Designing an antibody against a bacterial YopX domain

The surface this antibody Fv covers runs across strands, an acidic loop and a neighboring helical stretch of its target, a bacterial YopX domain-containing protein. All structures and binding effects here are model predictions, not experimental findings.

Target: MEKIIKHSGEKFKIRHYFDADVKKSIVDPDTGEIYERRLGDIEGIEIYSSTGELLGSFDYVDFENNKLIKKVIGQIY

Starting design: VH: EVQLVQSGAEVKKPGESLKISCKGSGYTFTDSRIGWVRQMPGKGLEWMGFIYPEDSRTNYAPSFQGQVTISADKSISTAYLQWSSLKASDTAMYYCARRGSGEDDVLFESWGQGTLVTVSS VL: DIQMTQSPSSLSASVGDRVTITCRASQSILVLLAWYQQKPGKAPKLLIYAADDLQSGVPSRFSGSGSGTDFTLTISSLQPEDFATYYCQQFNSLPLTFGQGTKVEIK

Folding the sequences together gives this model.
């Protein structure tokens, strides 16, 4: 699910994502071992520039919260 | 008025099970995430995890994954936190907190009153 | 995980003083930071959302500032009812994490 948010004359694409049962590979800084950490279900947003560049991913910014999304864009742009 | 009402204080022994509750009212229960926060005596706040009540999706902080179970019964607007085998180190105040959804959502705007859990032999 | 470090851990101040509490994130969290007040025996209360947005009903003597890794909560003129512990919290990434808290005592 996607939408466009305009900020300072620029258009930003917001992509809503939901990833079930997410796991992340972690490197132990002391031993160098690679292990898997279960993160669970993750829902968040991705923000893209007008040229399609991924500007950031945010695990806890609600897709529906336009006020917060605009504030985040203001910090990135 | 949004309210989160938690079950009463518990005094338990190590090895016992426990399920505490958080009942939401004044809003559509399935529209908001419910989080659980632990506060050990004299210590700070620790986020334990969230549940999405509509479909019971969960996300746990790593230190709590496998240590507790977060669940919900949307038919009675209630979230739960449970242990299968309590430890003395589980002695703490436990809060539930609501995150709304939509354009005006803010993080942890509404909190339950807390449930004191005491685990001692 | 993003670690949040508050300073000072505690402070004592007189009524009318300007109080500043700092919070530092281990990596950039942009403006994705909240401040809470907790009085003894009570649940935390949200004061400031997204670094600087004052919540409805919170006195205007409270203000927040910062972005990136360094944030401050300021009480412009400390009042007796401001005796509490204050926590910052990041919500940039899961797991959500709190600072260790700052206890404010009134002389």

HC and LC mark the binder's heavy and light chains, each numbered sequentially; residues without either label belong to the target. Each trial edits the reference, the best design so far, and is compared with it.

1. Q: Is the variant with HC G102K, LC D52N and LC F91L a weaker or stronger partner for the target? A: Stronger, the prediction says, and it becomes the reference. LC Asn52 trades a salt bridge to Lys71 for a hydrogen bond, LC Leu91 keeps Tyr60 but loses Leu68, and HC Lys102 finds no steady partner. These contacts hardly explain a gain. The benefit may be indirect: HC Arg33 now pairs with Asp62, and HC Asp105 no longer crowds that like charge.

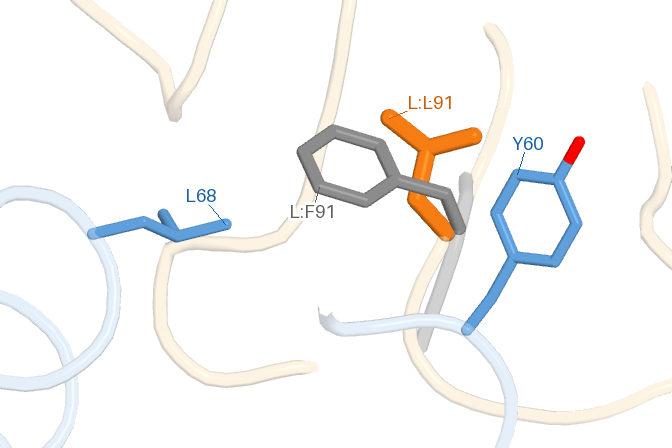
LC F91L beside target Tyr60 and Leu68, with the old side chain gray, the new one orange and target residues blue. Here and below, any dashes link polar atoms that lie close in one sampled model; the description keeps to bonds found in a majority of the models.

2. Q: Our budget covers only variants that improve binding. Do HC Y52V, LC L32I, LC N52Y and LC S93A together qualify? A: They don't; predicted binding falls sharply. The variant cannot be placed reliably, so only the old contacts offer clues. LC Leu32, in CDR-L1, nestles among Phe58, Val61, Leu68 and Val72, where isoleucine's earlier branching may fit poorly. Contacts from HC Tyr52 to Glu43 and LC Asn52 to Lys71 are also at stake.

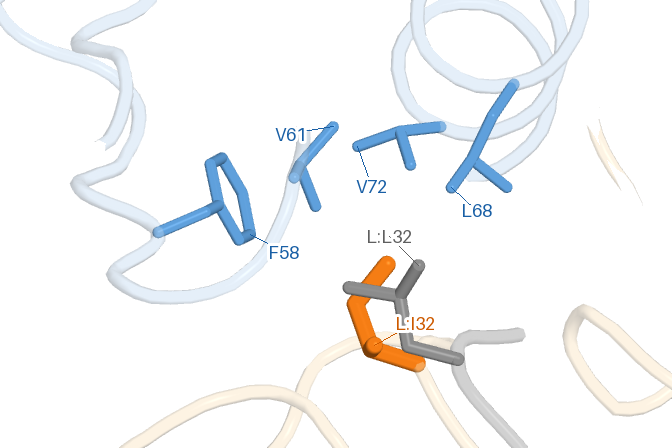
LC L32I among target Phe58, Val61, Leu68 and Val72.

3. Q: True or false: HC F50Y, HC Y52P, HC T58Y and LC L32F would outperform the reference. A: False; the variant is predicted to underperform badly, with no dependable pose. Phenylalanine may overfill the hydrophobic site of LC Leu32. Proline could distort CDR-H2, where HC Phe50 rests against Tyr60 and HC Thr58 bonds backbone to backbone with Asp41.

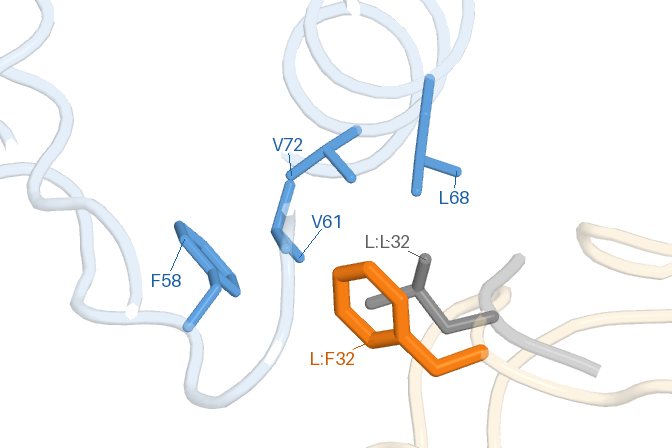
LC L32F among target Phe58, Val61, Leu68 and Val72.

4. Q: Do HC R57H, LC N92I and LC L94M make a weaker or stronger partner? A: Much weaker, by prediction, and the binding mode is uncertain. HC Arg57 lies against Phe18 and Asp41 and forms a salt bridge with Glu43, which a shorter, mostly neutral histidine is unlikely to reproduce. In CDR-L3, LC Leu94 meets Ile42 and Asp59, while LC Asn92 only grazes the target. No edit can be blamed alone.

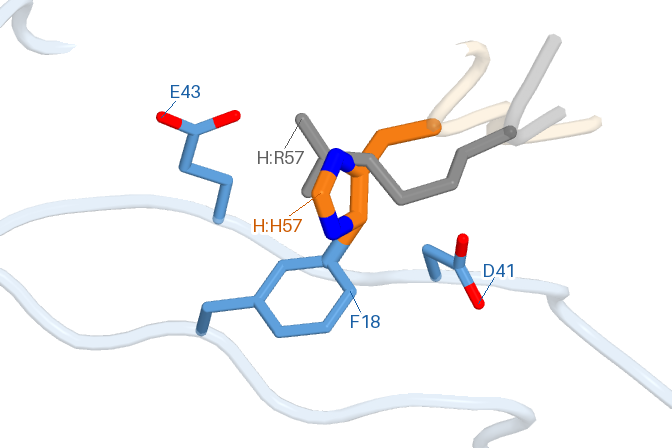
HC R57H near target Phe18, Asp41 and Glu43.

5. Q: If only improvements make the budget, do HC N59R, HC D105Q and LC L96W qualify? A: No; expected binding drops steeply and no clear pose emerges. HC Asn59 hydrogen-bonds to the Asp41 backbone, a job that may need a short polar side chain. Tryptophan could crowd Tyr60 where LC Leu96 fits. HC Asp105, which merely brushes Lys67, has less to lose.

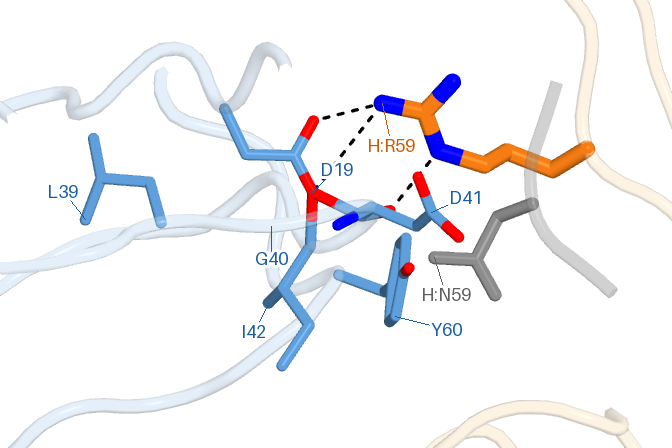
HC N59R near target Leu39, Gly40, Asp41 and Ile42.

6. Q: True or false: HC D104G, LC A50S and LC D53Y would beat the reference. A: False; the model puts the variant far behind and cannot place it securely. In CDR-L2, LC Ala50 sits against Lys71 and LC Asp53 pairs with its charge, which tyrosine cannot do. Glycine also removes the side chain of HC Asp104, which hydrogen-bonds to Asn66. Losing these polar partnerships may explain the fall.

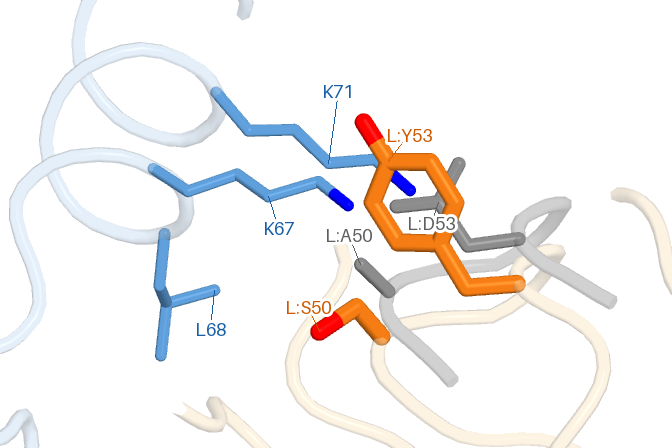
LC A50S and LC D53Y near target Lys67, Leu68 and Lys71.

7. Q: Weaker or stronger with LC L32E, LC D53N and LC L94R? A: Far weaker, the model suggests, without a trustworthy pose. Charges replace the leucines facing the Phe58 patch and Ile42, and burying a charge usually costs energy. LC Asn53 also lacks the charge that pairs with Lys71.

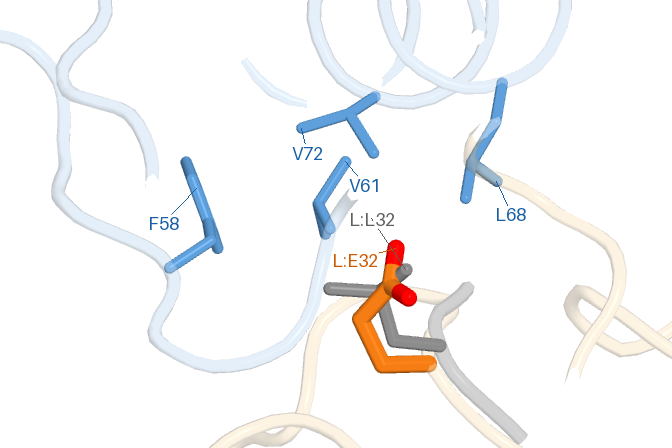
LC L32E, with the variant laid onto the earlier pose, among target Phe58, Val61, Leu68 and Val72.

8. Q: Does the variant with HC D105Y, LC A50D and LC L91Y earn a place among the improvements? A: It doesn't; computed binding plunges and the pose is unresolved. An acid near Lys71 sounds attractive, but LC Ala50 packs directly against it and may leave little room. Tyrosines add bulk and a hydroxyl at LC 91, beside Tyr60, and at HC 105, near Lys67.

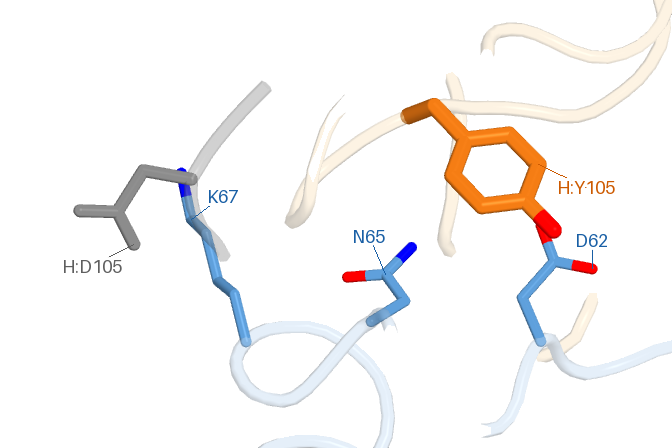
HC D105Y, with the variant laid onto the earlier pose, near target Asp62, Asn65 and Lys67.

9. Q: True or false: HC R33G, HC N59Y, HC D105W and LC L32I would bind better than the reference. A: False; the prediction is far worse, with no settled placement. HC Arg33, in CDR-H1, both lies against Tyr60 and pairs with Asp62; glycine can do neither. Tyrosine may also spoil the bond from HC Asn59 to Asp41, and LC Leu32 is disturbed again.

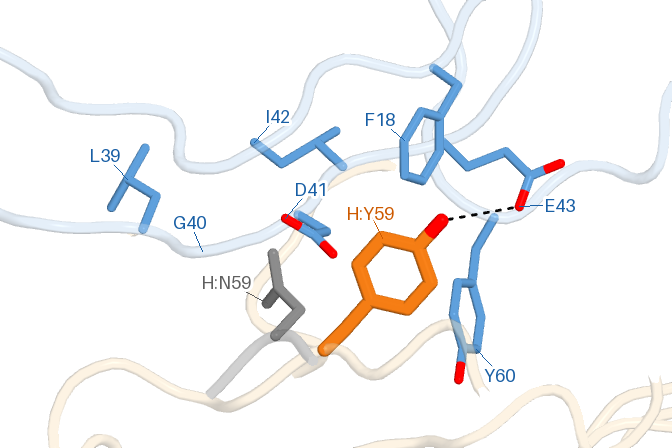
HC N59Y near target Leu39, Asp41, Ile42 and Tyr60.

10. Q: Is the HC R33A, LC N92L and LC L96K variant a weaker or stronger partner? A: Much weaker in the model, which finds no convincing complex. Alanine cannot replace the reach or charge of HC Arg33, and lysine puts a charge where LC Leu96 meets Tyr60. Disturbing that ring from both chains seems likelier to matter than changing the lightly engaged LC Asn92.

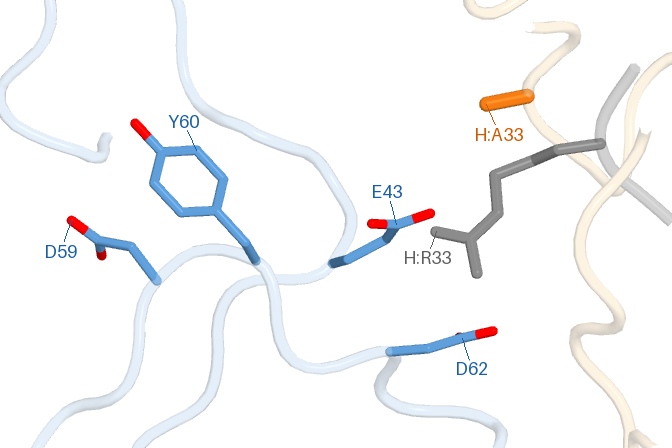
HC R33A near target Glu43, Asp59, Tyr60 and Asp62.

11. Q: On the same budget, do HC S101R, HC D104E, LC L94E and LC L96R qualify? A: They don't; predicted binding goes down. In CDR-H3, HC Arg101 only skims Asp62, Glu64 and Asn65, whereas serine packed against Asn65, and HC Glu104 loses the bond to Asn66. LC Glu94 gives up Ile42 and Asp59, perhaps repelled by the latter. LC Arg96 still reaches Tyr60, but LC Leu32 slips off Phe58.

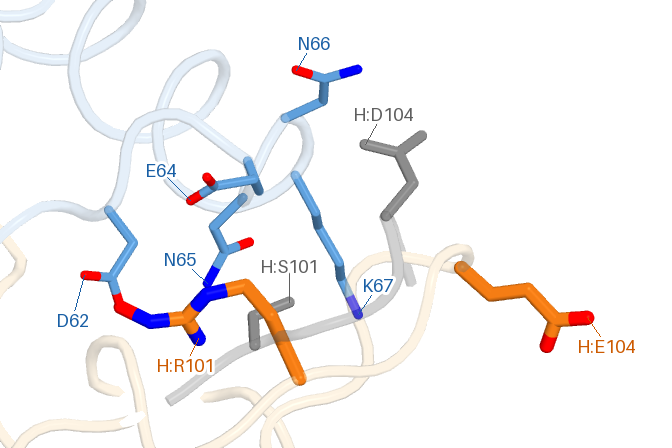
HC S101R and HC D104E near target Asp62, Glu64, Asn65, Asn66 and Lys67.

12. Q: True or false: HC F50M, LC L32F and LC D53Y would outperform the reference. A: False; it is expected to trail far behind, and its position is uncertain. Both LC edits recur from earlier losses, again risking crowding near Phe58 and removing a salt bridge to Lys71. The effect of flexible HC Met50 beside Tyr60 cannot be separated from theirs.

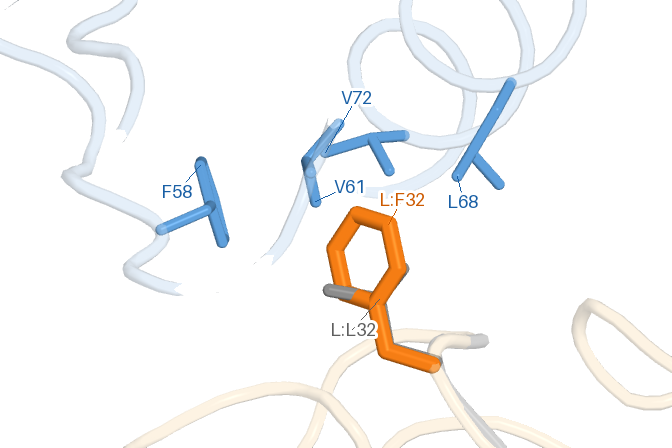
LC L32F, with the variant laid onto the earlier pose, among target Phe58, Val61, Leu68 and Val72.

13. Q: Weaker or stronger with HC F50L, HC S101K, LC N52D and LC N92I? A: Stronger, as modelled, and all four edits carry forward. HC Lys101 forms a salt bridge with Glu43 and lies along Asp62 and Glu64, suiting this acidic surface. LC Asp52 restores its salt bridge to Lys71. LC Ile92 packs against Phe58 and bonds backbone to backbone with Asp59, while HC Leu50 keeps Tyr60. Any of these may contribute.

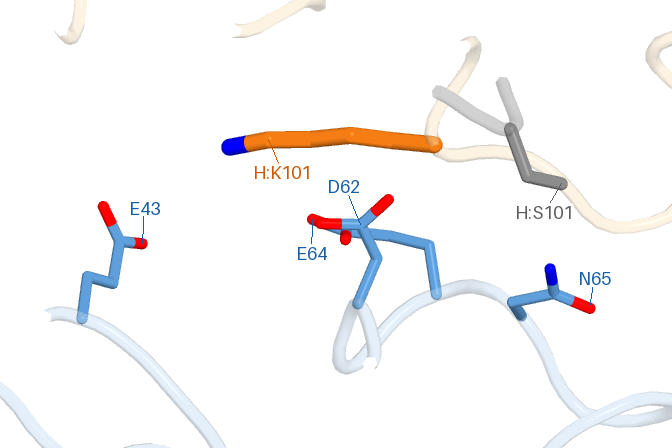
HC S101K near target Glu43, Asp62, Glu64 and Asn65.

14. Q: Do HC N59Q, HC R99I, LC A50G and LC L91W qualify as an improvement? A: No; predicted binding falls a long way, leaving no reliable pose. Isoleucine cannot supply the side-chain bonding of HC Arg99, which engages the Tyr60 backbone and Asp62. Glutamine may overshoot the Leu39 and Asp41 backbone that HC Asn59 holds. Tryptophan could crowd Tyr60, and glycine offers Lys71 less surface.

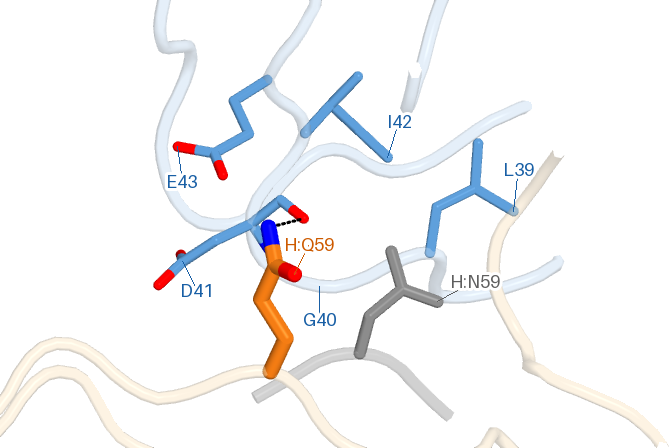
HC N59Q near target Leu39, Gly40, Asp41, Ile42 and Glu43.

15. Q: True or false: HC R57G, LC L91F and LC I92N would beat the reference. A: False; the variant is predicted to do far worse, in a shifted pose. HC Gly57 loses Phe18 and the Glu43 salt bridge, and HC Arg33 switches from Asp62 to Glu43. LC Asn92 barely reaches Phe58 and Asp59, though LC Phe91 keeps Tyr60. Losing the anchor at Glu43 may let the binder slide.

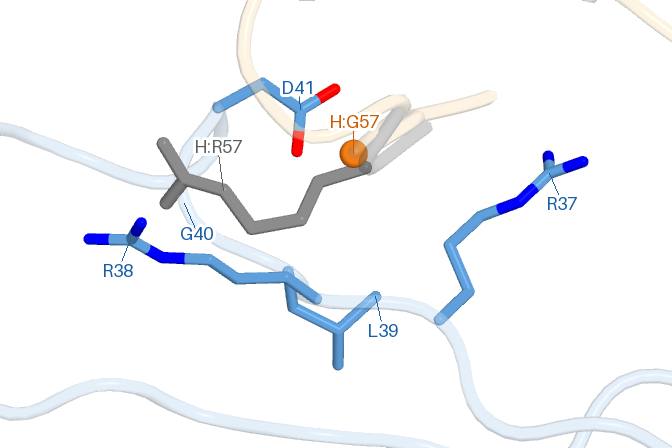
HC R57G, with the old binder laid onto the new pose, near target Arg37, Arg38, Gly40 and Asp41.

16. Q: Do HC R33F, LC I92L and LC L94T make a weaker or stronger partner? A: Far weaker, by computation, with no credible placement. Phenylalanine might pack against Tyr60, but cannot replace the bonds from HC Arg33 to Asp62 and the Asp59 backbone. The LC edits also reshape the side chains facing Phe58 and Ile42.

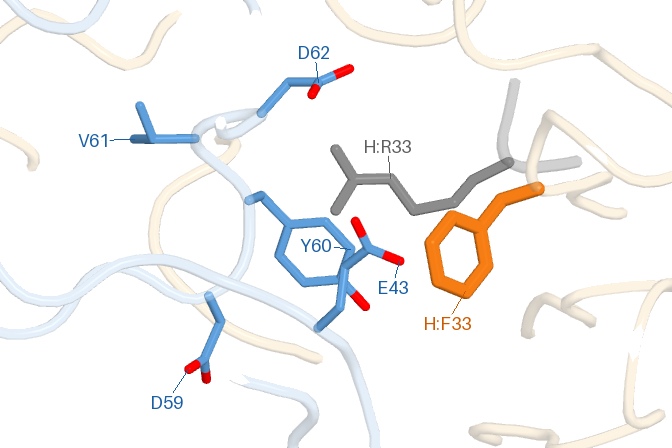
HC R33F near target Glu43, Asp59, Tyr60 and Asp62.

17. Q: With budget only for gains, do HC Y52R, HC T58N and LC L91F qualify? A: They qualify; predicted binding goes up, and this becomes the reference. HC Arg52 adds a salt bridge to Glu43, which tyrosine could not form, and packs against Phe18. HC Asn58 keeps the backbone pairing with Asp41, LC Phe91 stays on Tyr60, and HC Glu103 now pairs with Lys67. Better charge matching is a plausible cause.

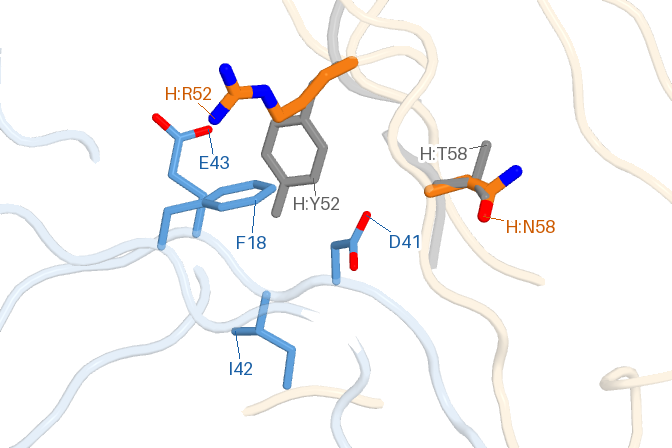
HC Y52R and HC T58N near target Phe18, Asp41, Ile42 and Glu43.

18. Q: True or false: HC R57G, HC V106T and LC I92N would outperform the reference. A: False; the two are predicted roughly to tie, so the reference stays. HC Gly57 loses Phe18, LC Asn92 loses Phe58 but keeps its backbone bond to Asp59, and HC 106 has no steady contact either way. Why so much milder than trial 15? Perhaps HC Arg52 now covers Phe18 and Glu43, making HC Arg57 dispensable.

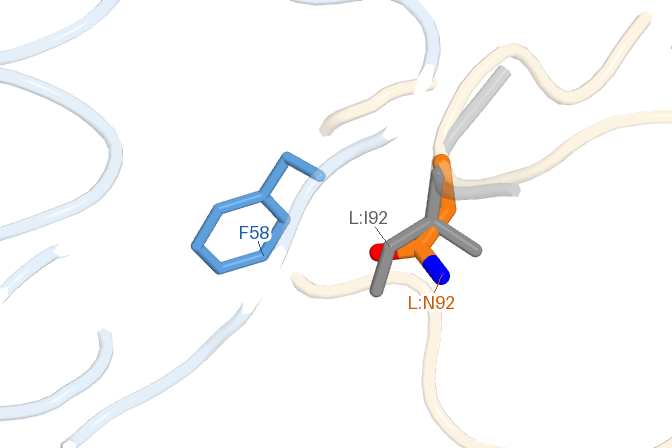
LC I92N beside target Phe58.

The best design comes from trial 17. It carries HC F50L, Y52R, T58N, S101K and G102K, plus LC N92I. It is predicted to bind far better than the start, though its interface is modelled with only moderate confidence.

Final design: VH: EVQLVQSGAEVKKPGESLKISCKGSGYTFTDSRIGWVRQMPGKGLEWMGLIRPEDSRNNYAPSFQGQVTISADKSISTAYLQWSSLKASDTAMYYCARRGKKEDDVLFESWGQGTLVTVSS VL: DIQMTQSPSSLSASVGDRVTITCRASQSILVLLAWYQQKPGKAPKLLIYAADDLQSGVPSRFSGSGSGTDFTLTISSLQPEDFATYYCQQFISLPLTFGQGTKVEIK

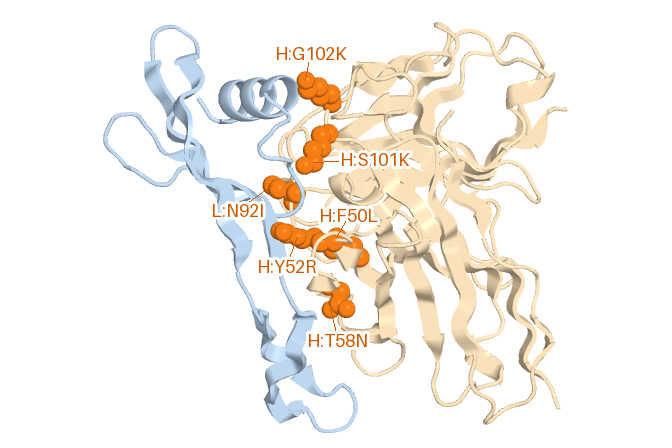
The final complex, with the target pale blue, the binder pale orange and side chains that differ from the start as orange spheres.

What does this target want? Since edits always come in groups, the lessons are inferences. The predictions favor positive charge toward its acids: HC Arg33 at Asp62, HC Arg52 at Glu43 and HC Lys101 at Glu64. They favor acids toward its lysines: LC Asp52 and Asp53 at Lys71, and HC Glu103 at Lys67. Between these, Tyr60 is surrounded by HC Arg33, HC Leu50, HC Arg99, LC Phe91 and LC Leu96. Leucines suit LC 32, in the Phe58 patch, and LC 94, against Ile42, while short HC Asn59 suits the Asp41 backbone.

The predictions disfavor replacing HC Arg33 or LC Leu32, charging the interface leucines, crowding Tyr60 with tryptophan, changing small LC Ala50, and leaving Glu43 without a well-placed arginine.